The site on this bacterial acyl carrier protein posed a problem of mixed chemistry. Its helices and loops placed nonpolar alanines and leucines beside charged glutamate, aspartate and arginine side chains. Covering nonpolar surface is generally favorable, but a charge cut off from water needs a new partner, and here a nanobody had to deal with both at once.

The target sequence: MEQVIDKALSDEAIVALLKRAYQFAKPEQADAAGRLTLDSTVESLGIDSLAALEMSGFVEEELDLHFQDDELVAIRSMRDLATLMRKHLDRRH

The starting nanobody: QVQLVESGGGLVQPGRSLRLSCAASGYTRRLGLVAWYRQAPGKQRELVASILLEDITNYADSVKGRFTISRDNGKNTVYLQMNSLKPEDTAVYYCNVVNRGYWGQGTQVTVSS

Co-folded model of the target and the binder:
Amino acid sequence: MEQVIDKALSDEAIVALLKRAYQFAKPEQADAAGRLTLDSTVESLGIDSLAALEMSGFVEEELDLHFQDDELVAIRSMRDLATLMRKHLDRRH
Amino acid sequence: QVQLVESGGGLVQPGRSLRLSCAASGYTRRLGLVAWYRQAPGKQRELVASILLEDITNYADSVKGRFTISRDNGKNTVYLQMNSLKPEDTAVYYCNVVNRGYWGQGTQVTVSS
């Protein structure tokens, strides 16, 4: 039985972190960072291979996590990344 | 070995304030996601507040507007400012480093006339 309600990392906190990660990877794109939501796609945000590496590294550092390459290649939206983040935090809980 | 020490608990009257501290030692990395939980006798432990960055925080509905979580610039101490305390806030309060599963021993908060 899972503890699905008691999440230490809320959707709002995830979005705030992802905005910072995106701004880190694309410092010229402040307006796009401000508009980021969980429904934003990798494509709509213009995330190329370098930006993806920089964003994932930012998240890994802030949460002390490590994402596998096959997990990262499956990410198409910020919601996919949020799901992956929570999956890794639950394993440490 | 990592040690988390909660402090700042005590007995206070309703409407008063307390400030809890969670200090980490033996931990060489930044703490990451830190949460305060509380457990009243006979109840399950529940999330109170969490902090990842100074402005990336989360609160249980029952404490929003009354409690504030914060961290120092060094990021090895996290605080919980508890204002407008109610008897329902009576519990042992625990600090947790979520990404590592580290827990402190807890600090008792009792709100009573």

Every structure and effect on binding described here was computed, not measured. Each variant was made from the parent, the best design at that point. Edits always refer to the nanobody, and residues are numbered sequentially along each chain, not by an antibody scheme.

R30H, in the CDR1 loop, was predicted to be harmless. The binder's Arg30 had formed a salt bridge with target Glu62 and a hydrogen bond to the backbone of target Glu61. Histidine held no steady contact, which suggested that those bonds contributed little overall. With nothing gained, the parent stayed.

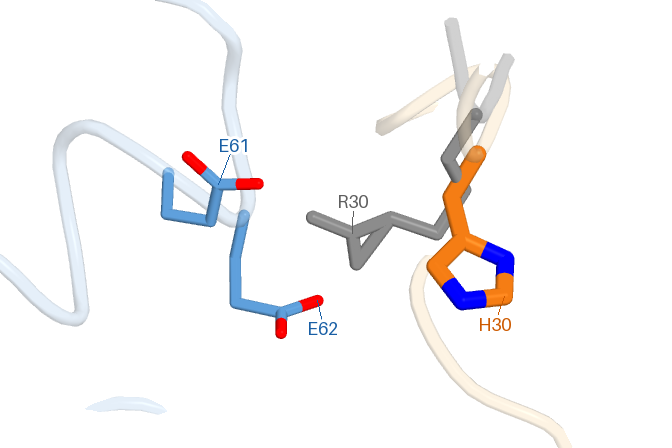
R30H beside target Glu61 and Glu62, with the old side chain gray, the new one orange and target residues blue. Dashes in these pictures mark polar contacts in a single prediction; the discussion ignores those that don't recur across predictions.

The calculation disfavored R30Y, G32D and N99G together, and the variant had no reliable placement. In CDR3, Asn99 had hydrogen-bonded to target Asp64 and the backbone of target Leu63, and glycine left no side chain for that job. Asp32 may also have been repelled by nearby target Glu62, but the effects could not be separated.

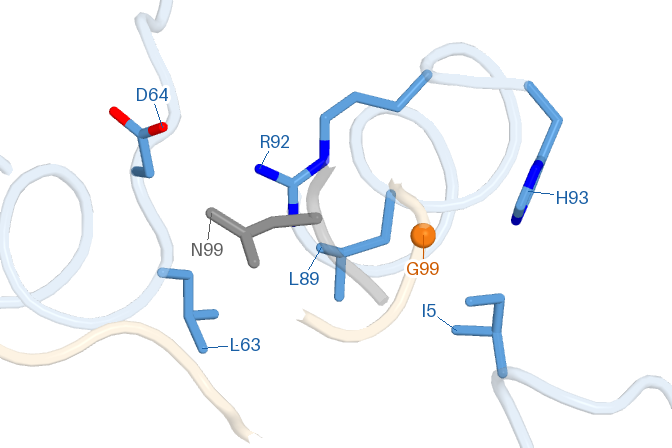
N99G near target Leu63, Asp64 and Arg92.

R29H, G32Y and I56W were predicted to diminish binding sharply. They replaced Arg29, which paired with target Asp64, and Ile56 of CDR2, which rested on target Ala13 and Ala16. Two large new rings may have crowded the interface, although the modelled complex was too uncertain to show it.

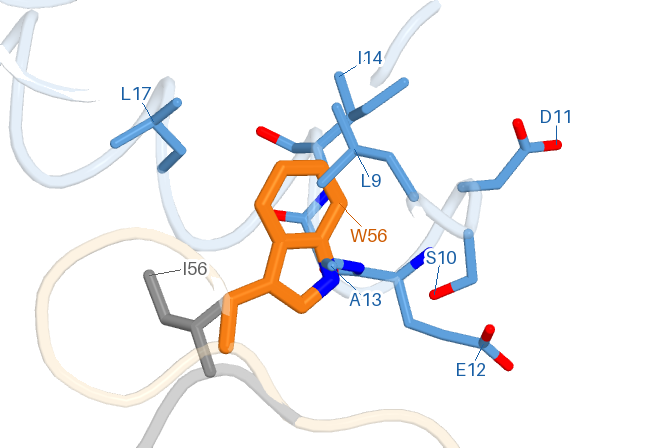
I56W laid onto the parent's pose, near target Leu9, Ala13 and Leu17.

With R30Q, predicted affinity hardly moved, and the parent was kept. Gln30 only grazed target Glu61. Elsewhere, the binder's Leu53 gained contact with target Glu62, while Asn99 lost its hydrogen bond to target Asp64. Once again, the Arg30 salt bridge looked dispensable, as charge pairs competing with water often are.

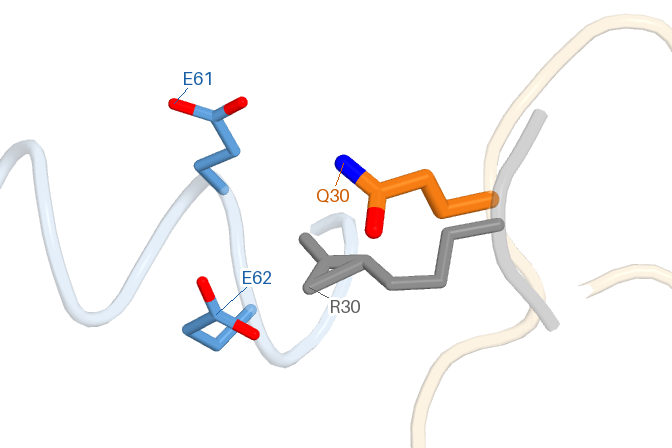
R30Q beside target Glu61 and Glu62.

Combining R29D, L52H and R100M was predicted to be harmful. Both arginines had formed salt bridges with target Asp64, and Leu52 had lain against target Leu17 and Leu63. No trustworthy arrangement emerged. Lost charge pairing and a polar ring among leucines were both plausible causes.

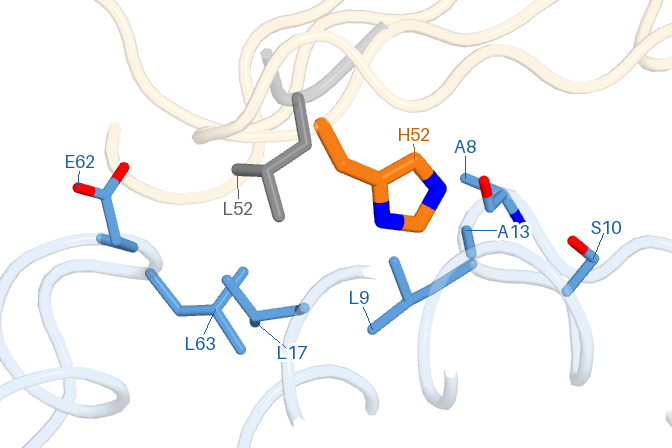
L52H laid onto the parent's pose, near target Leu17, Glu62 and Leu63.

Predicted affinity decreased with D55Y and N99Y. The binder gave up the salt bridge from Asp55 to target Arg20, along with the amide that met target Leu63 and Asp64. Tyrosine may have been too bulky to replace these short polar groups, but its contacts remained unresolved.

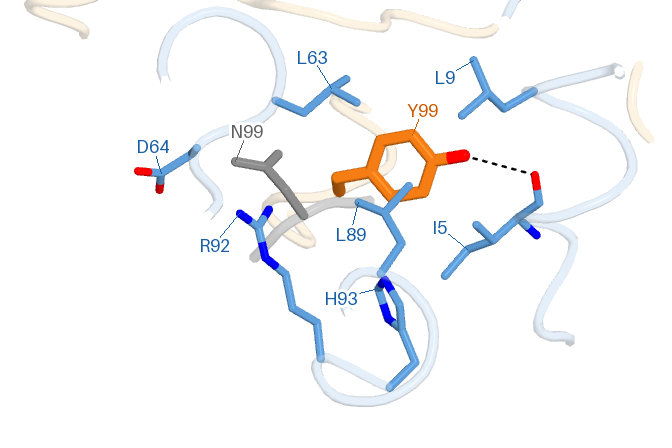
N99Y near target Leu63, Asp64 and Leu89.

I56R alone was strongly disfavored by the calculation, leaving the binder's position uncertain. Isoleucine had covered target Ala13 and Ala16, whose methyl groups offer nothing to a charge. Arginine probably suited that surface poorly, especially with the target's own Arg20 close by.

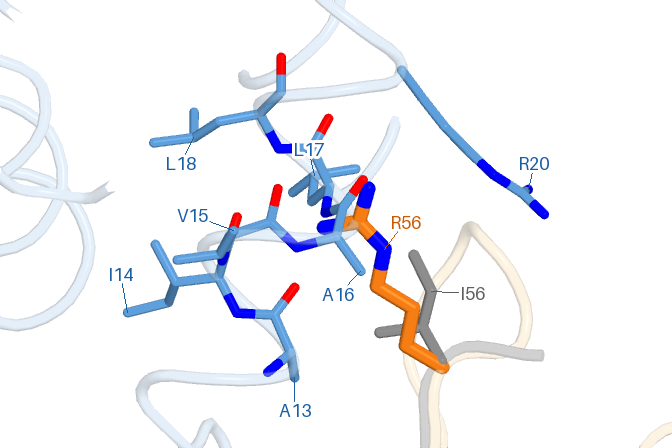
I56R laid onto the parent's pose, near target Ala13, Ala16 and Arg20.

S50M, in CDR2, was predicted to diminish binding. Ser50 had sat against target Ala8 and hydrogen-bonded to its backbone. Methionine lacks the hydroxyl and needs more room, either of which might explain why no dependable fit was found.

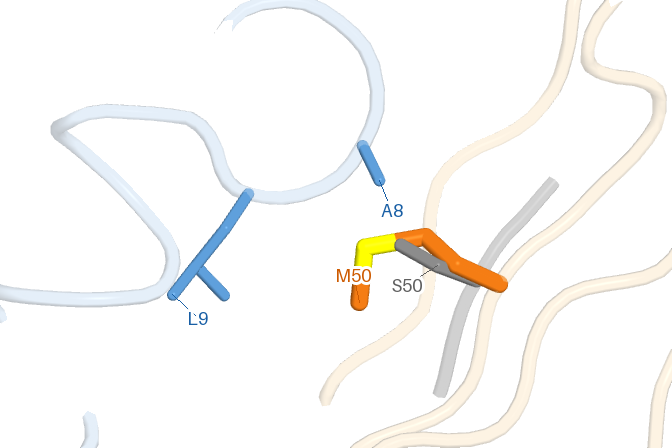
S50M beside target Ala8 and Leu9.

D55L with I56S was predicted to boost binding, and this variant became the parent. Leu55 traded the salt bridge for contact with target Ala16, Leu17 and Arg20, while the smaller Ser56 kept only target Ala13. Leucine seemed to take over the covering of this helix, though neither edit was tested alone. The binder's Leu52 also moved from target Leu63 to Ala13, and framework Tyr37 gained a hydrogen bond to target His93.

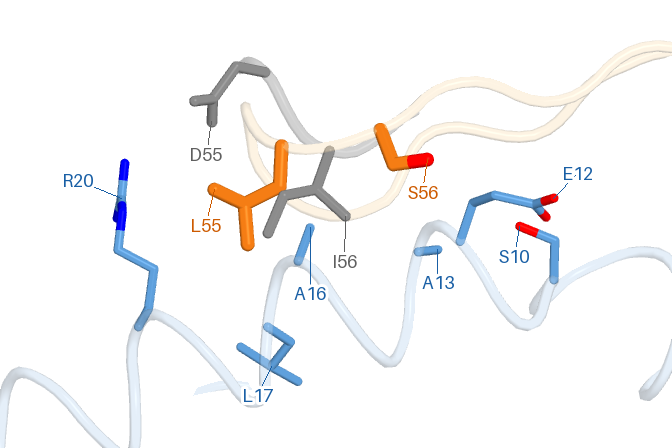
I56S and D55L near target Ala13, Ala16, Leu17 and Arg20.

L53Y, S56M and V98Y were predicted to be very harmful. Leu53 had leaned on target Glu62, Ser56 had met target Ala13, and Val98 had brushed target Ile5 and Leu89, among others. Every replacement was larger, so crowding was a reasonable guess, but there was no credible complex in which to check it.

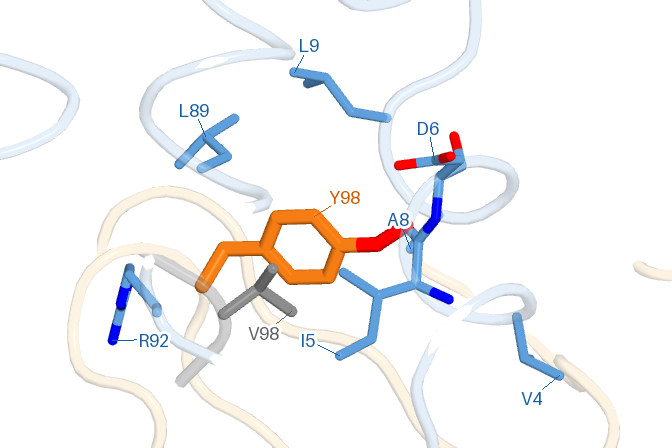
V98Y near target Ile5, Ala8, Leu89 and Arg92.

L52T caused a large decrease in predicted affinity. Leu52 had touched target Ala13, and the shorter, more polar threonine yielded no well-defined complex. This parent apparently depended on leucine's nonpolar reach.

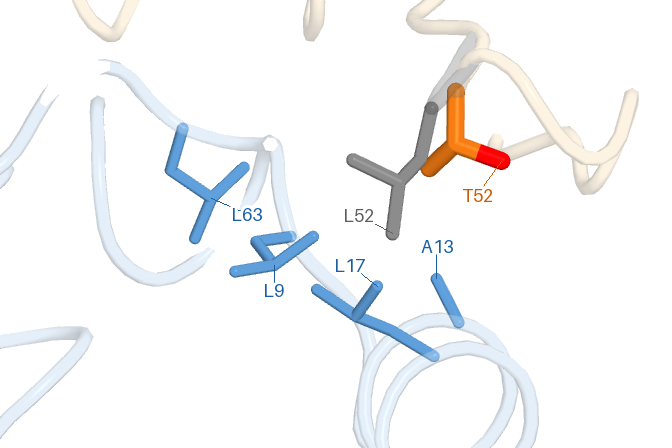
L52T near target Leu9, Ala13, Leu17 and Leu63.

The calculation heavily disfavored Y27L with L53S and could not place the variant securely. Tyr27 had only skimmed target Asp64, whereas Leu53 had lain along target Glu62. Even glutamate offers a short hydrocarbon stretch for packing, which serine may have failed to reach, but the loss of Tyr27 could also have mattered.

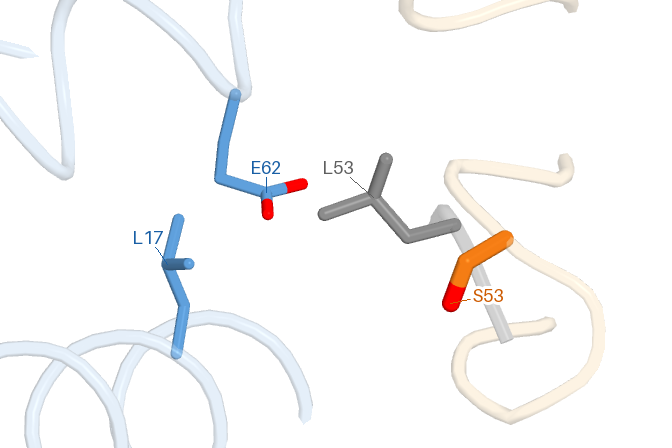
L53S near target Leu17 and Glu62.

S50E was predicted to diminish binding greatly. Like methionine, glutamate removed the hydroxyl that bonded to the backbone of target Ala8, and its own contacts were uncertain. The larger penalty may have reflected the added cost of burying a charge.

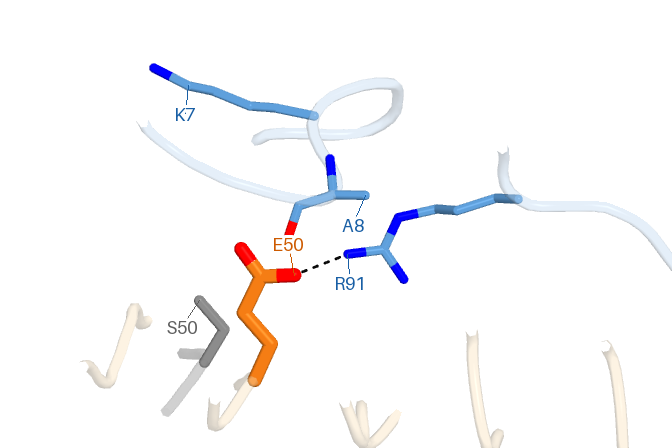
S50E near target Lys7, Ala8 and Arg91.

L52T, E54S and N99S together were favored by the calculation, and all three passed into the new parent. The binder shifted on the target, and Thr52 now hydrogen-bonded to target Glu62. Ser54 replaced a salt bridge to target Arg20 with hydrogen bonds to both Arg20 and Glu62. Ser99 bonded to the backbone of target Leu63 and Asp64 and to the Asp64 side chain. Framework Tyr37 and Leu47 gained hydrogen bonds to target Asp6, while the binder's Arg30 lost its salt bridge.

The same L52T had been strongly disfavored alone. Perhaps removing the negative Glu54 let CDR2 approach target Glu62, giving threonine's hydroxyl a partner. An edit's predicted effect could thus depend on what changed with it.

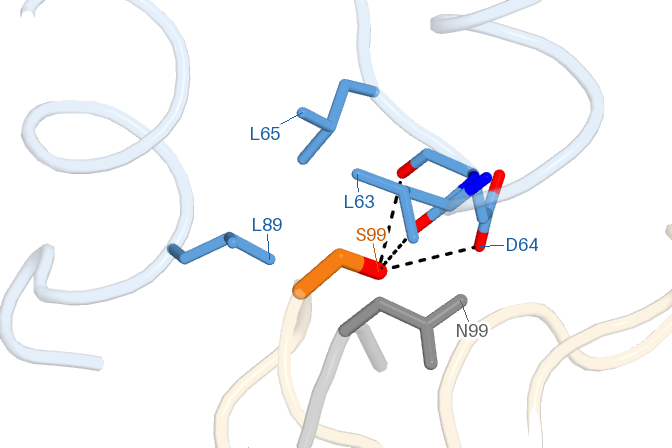
N99S near target Leu63, Asp64, Leu65 and Leu89.

Predicted affinity fell steeply with S50L, L53Y and S54E, and no clear binding geometry survived. The edits removed the hydroxyls serving target Ala8, Arg20 and Glu62, and enlarged the residue lying on target Glu61 and Glu62. The restored Glu54 may also have been repelled by those acids.

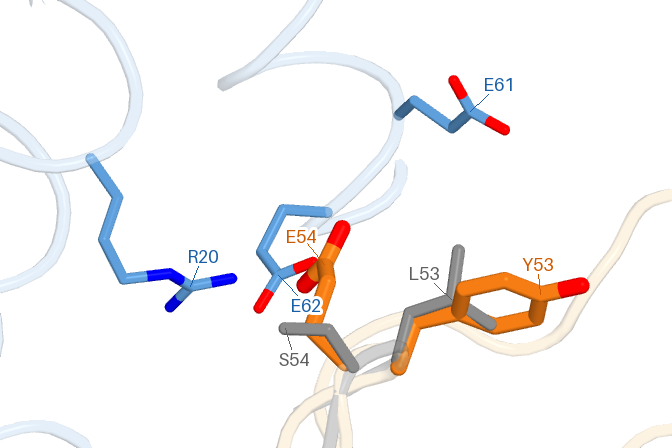
S54E and L53Y laid onto the parent's pose, near target Arg20, Glu61 and Glu62.

L33F with S50A was predicted to be highly harmful. The binder's Leu33 had nestled among target Ala8, Leu9 and Leu63, where a rigid ring might not fit. Alanine added no bulk at position 50 but could not keep the hydrogen bond. The unsettled model could not distinguish these explanations.

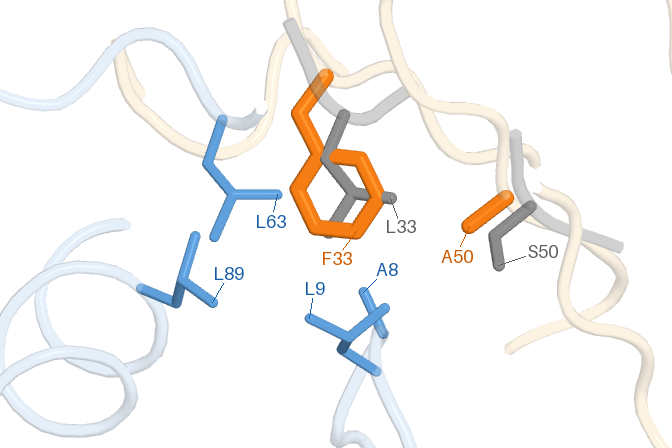
L33F and S50A near target Ala8, Leu9, Leu63 and Leu89.

S99H and G101V were strongly disfavored by the calculation, with no convincing fit. Ser99 had fitted closely against target Leu63 and Asp64, and Gly101 had just reached target His93. Histidine may have been too large, or valine may have restricted the shape of CDR3.

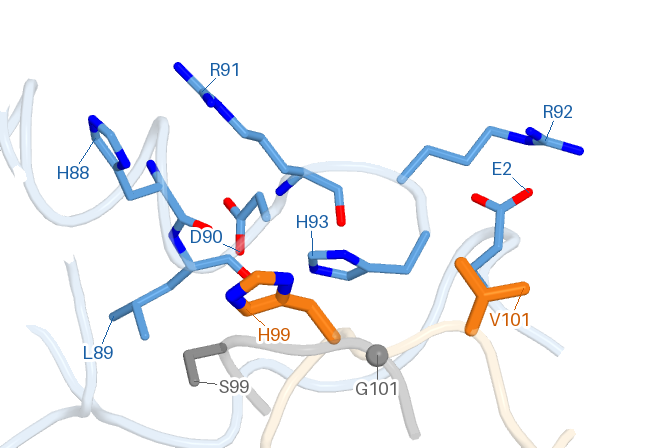
S99H and G101V laid onto the parent's pose, near target Leu89, Arg92 and His93.

R29V with S54R was predicted to diminish binding severely. Valine could not keep the salt bridge to target Asp64, and arginine put a long, positive side chain where serine had linked target Arg20 and Glu62. Crowding or repulsion was plausible, though the new contacts could not be established.

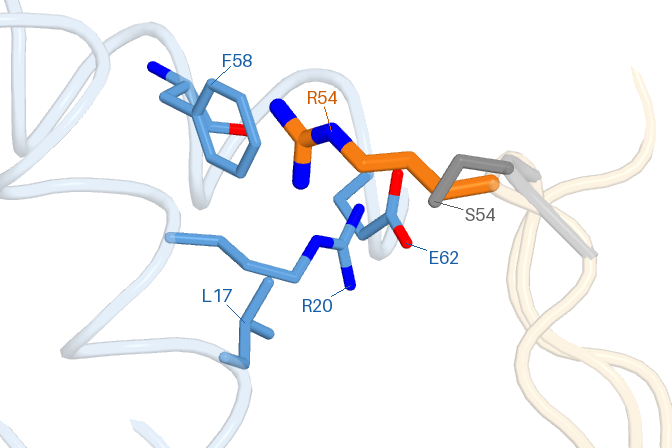
S54R laid onto the parent's pose, near target Leu17, Arg20 and Glu62.

S56I was predicted to be helpful and was carried forward. In the parent, Ser56 had hydrogen-bonded to target Arg20. Isoleucine instead spread across target Ala13, Ala16, Leu17 and Arg20, while the binder's Leu33 reached target Leu89 and the backbone of Ser54 bonded to target Arg20. This return to the starting residue suggested that nonpolar coverage was worth more here than serine's hydrogen bond.

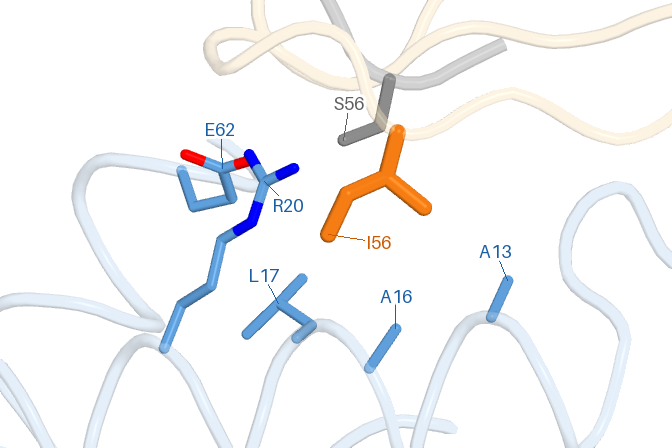
S56I near target Ala13, Ala16, Leu17 and Arg20.

That variant was the best overall, differing from the start by L52T, E54S, D55L and N99S. The calculation favored it over the starting nanobody by a wide margin, although confidence in its predicted interface was only moderate.

The final sequence: QVQLVESGGGLVQPGRSLRLSCAASGYTRRLGLVAWYRQAPGKQRELVASITLSLITNYADSVKGRFTISRDNGKNTVYLQMNSLKPEDTAVYYCNVVSRGYWGQGTQVTVSS

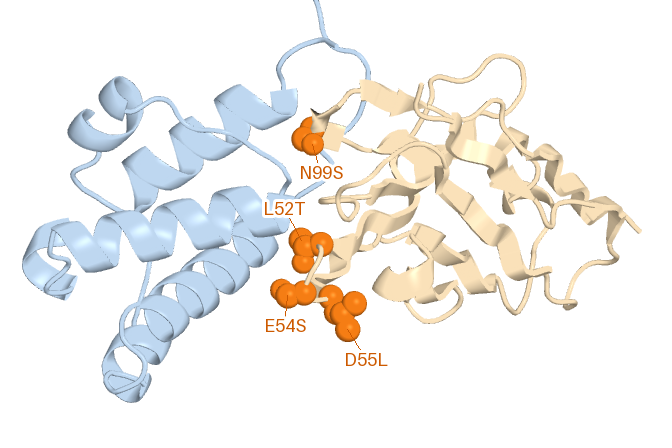
The final complex, with the target pale blue, the binder pale orange and side chains that differ from the start as orange spheres.

The predictions favored a binder that covered this target's nonpolar patches with aliphatic side chains and met its backbone and charges with small hydroxyl groups. Ile56 covered the target helix from Ala13 to Arg20, Leu33 sat among target Ala8, Leu9, Leu63 and Leu89, and Leu53 lay along target Glu61 and Glu62. Ser50 bonded to the backbone of target Ala8, and every variant that replaced it was disfavored. Thr52, Ser54 and Ser99, favored as a set, supplied hydrogen bonds to target Arg20 and the stretch from Glu62 to Asp64. Around them, the binder's Tyr27 and Arg100 met target Asp64, and framework Tyr37, Leu47 and Trp103 held the target loop from Ile5 to Ala8.

The predictions argued against long side chains at binder position 50 and arginine at 56, whereas position 30 tolerated histidine or glutamine. Every variant that added phenylalanine, tyrosine or tryptophan was also disfavored, though always with several edits at once. On this surface, close fit appeared to count for more than keeping every salt bridge.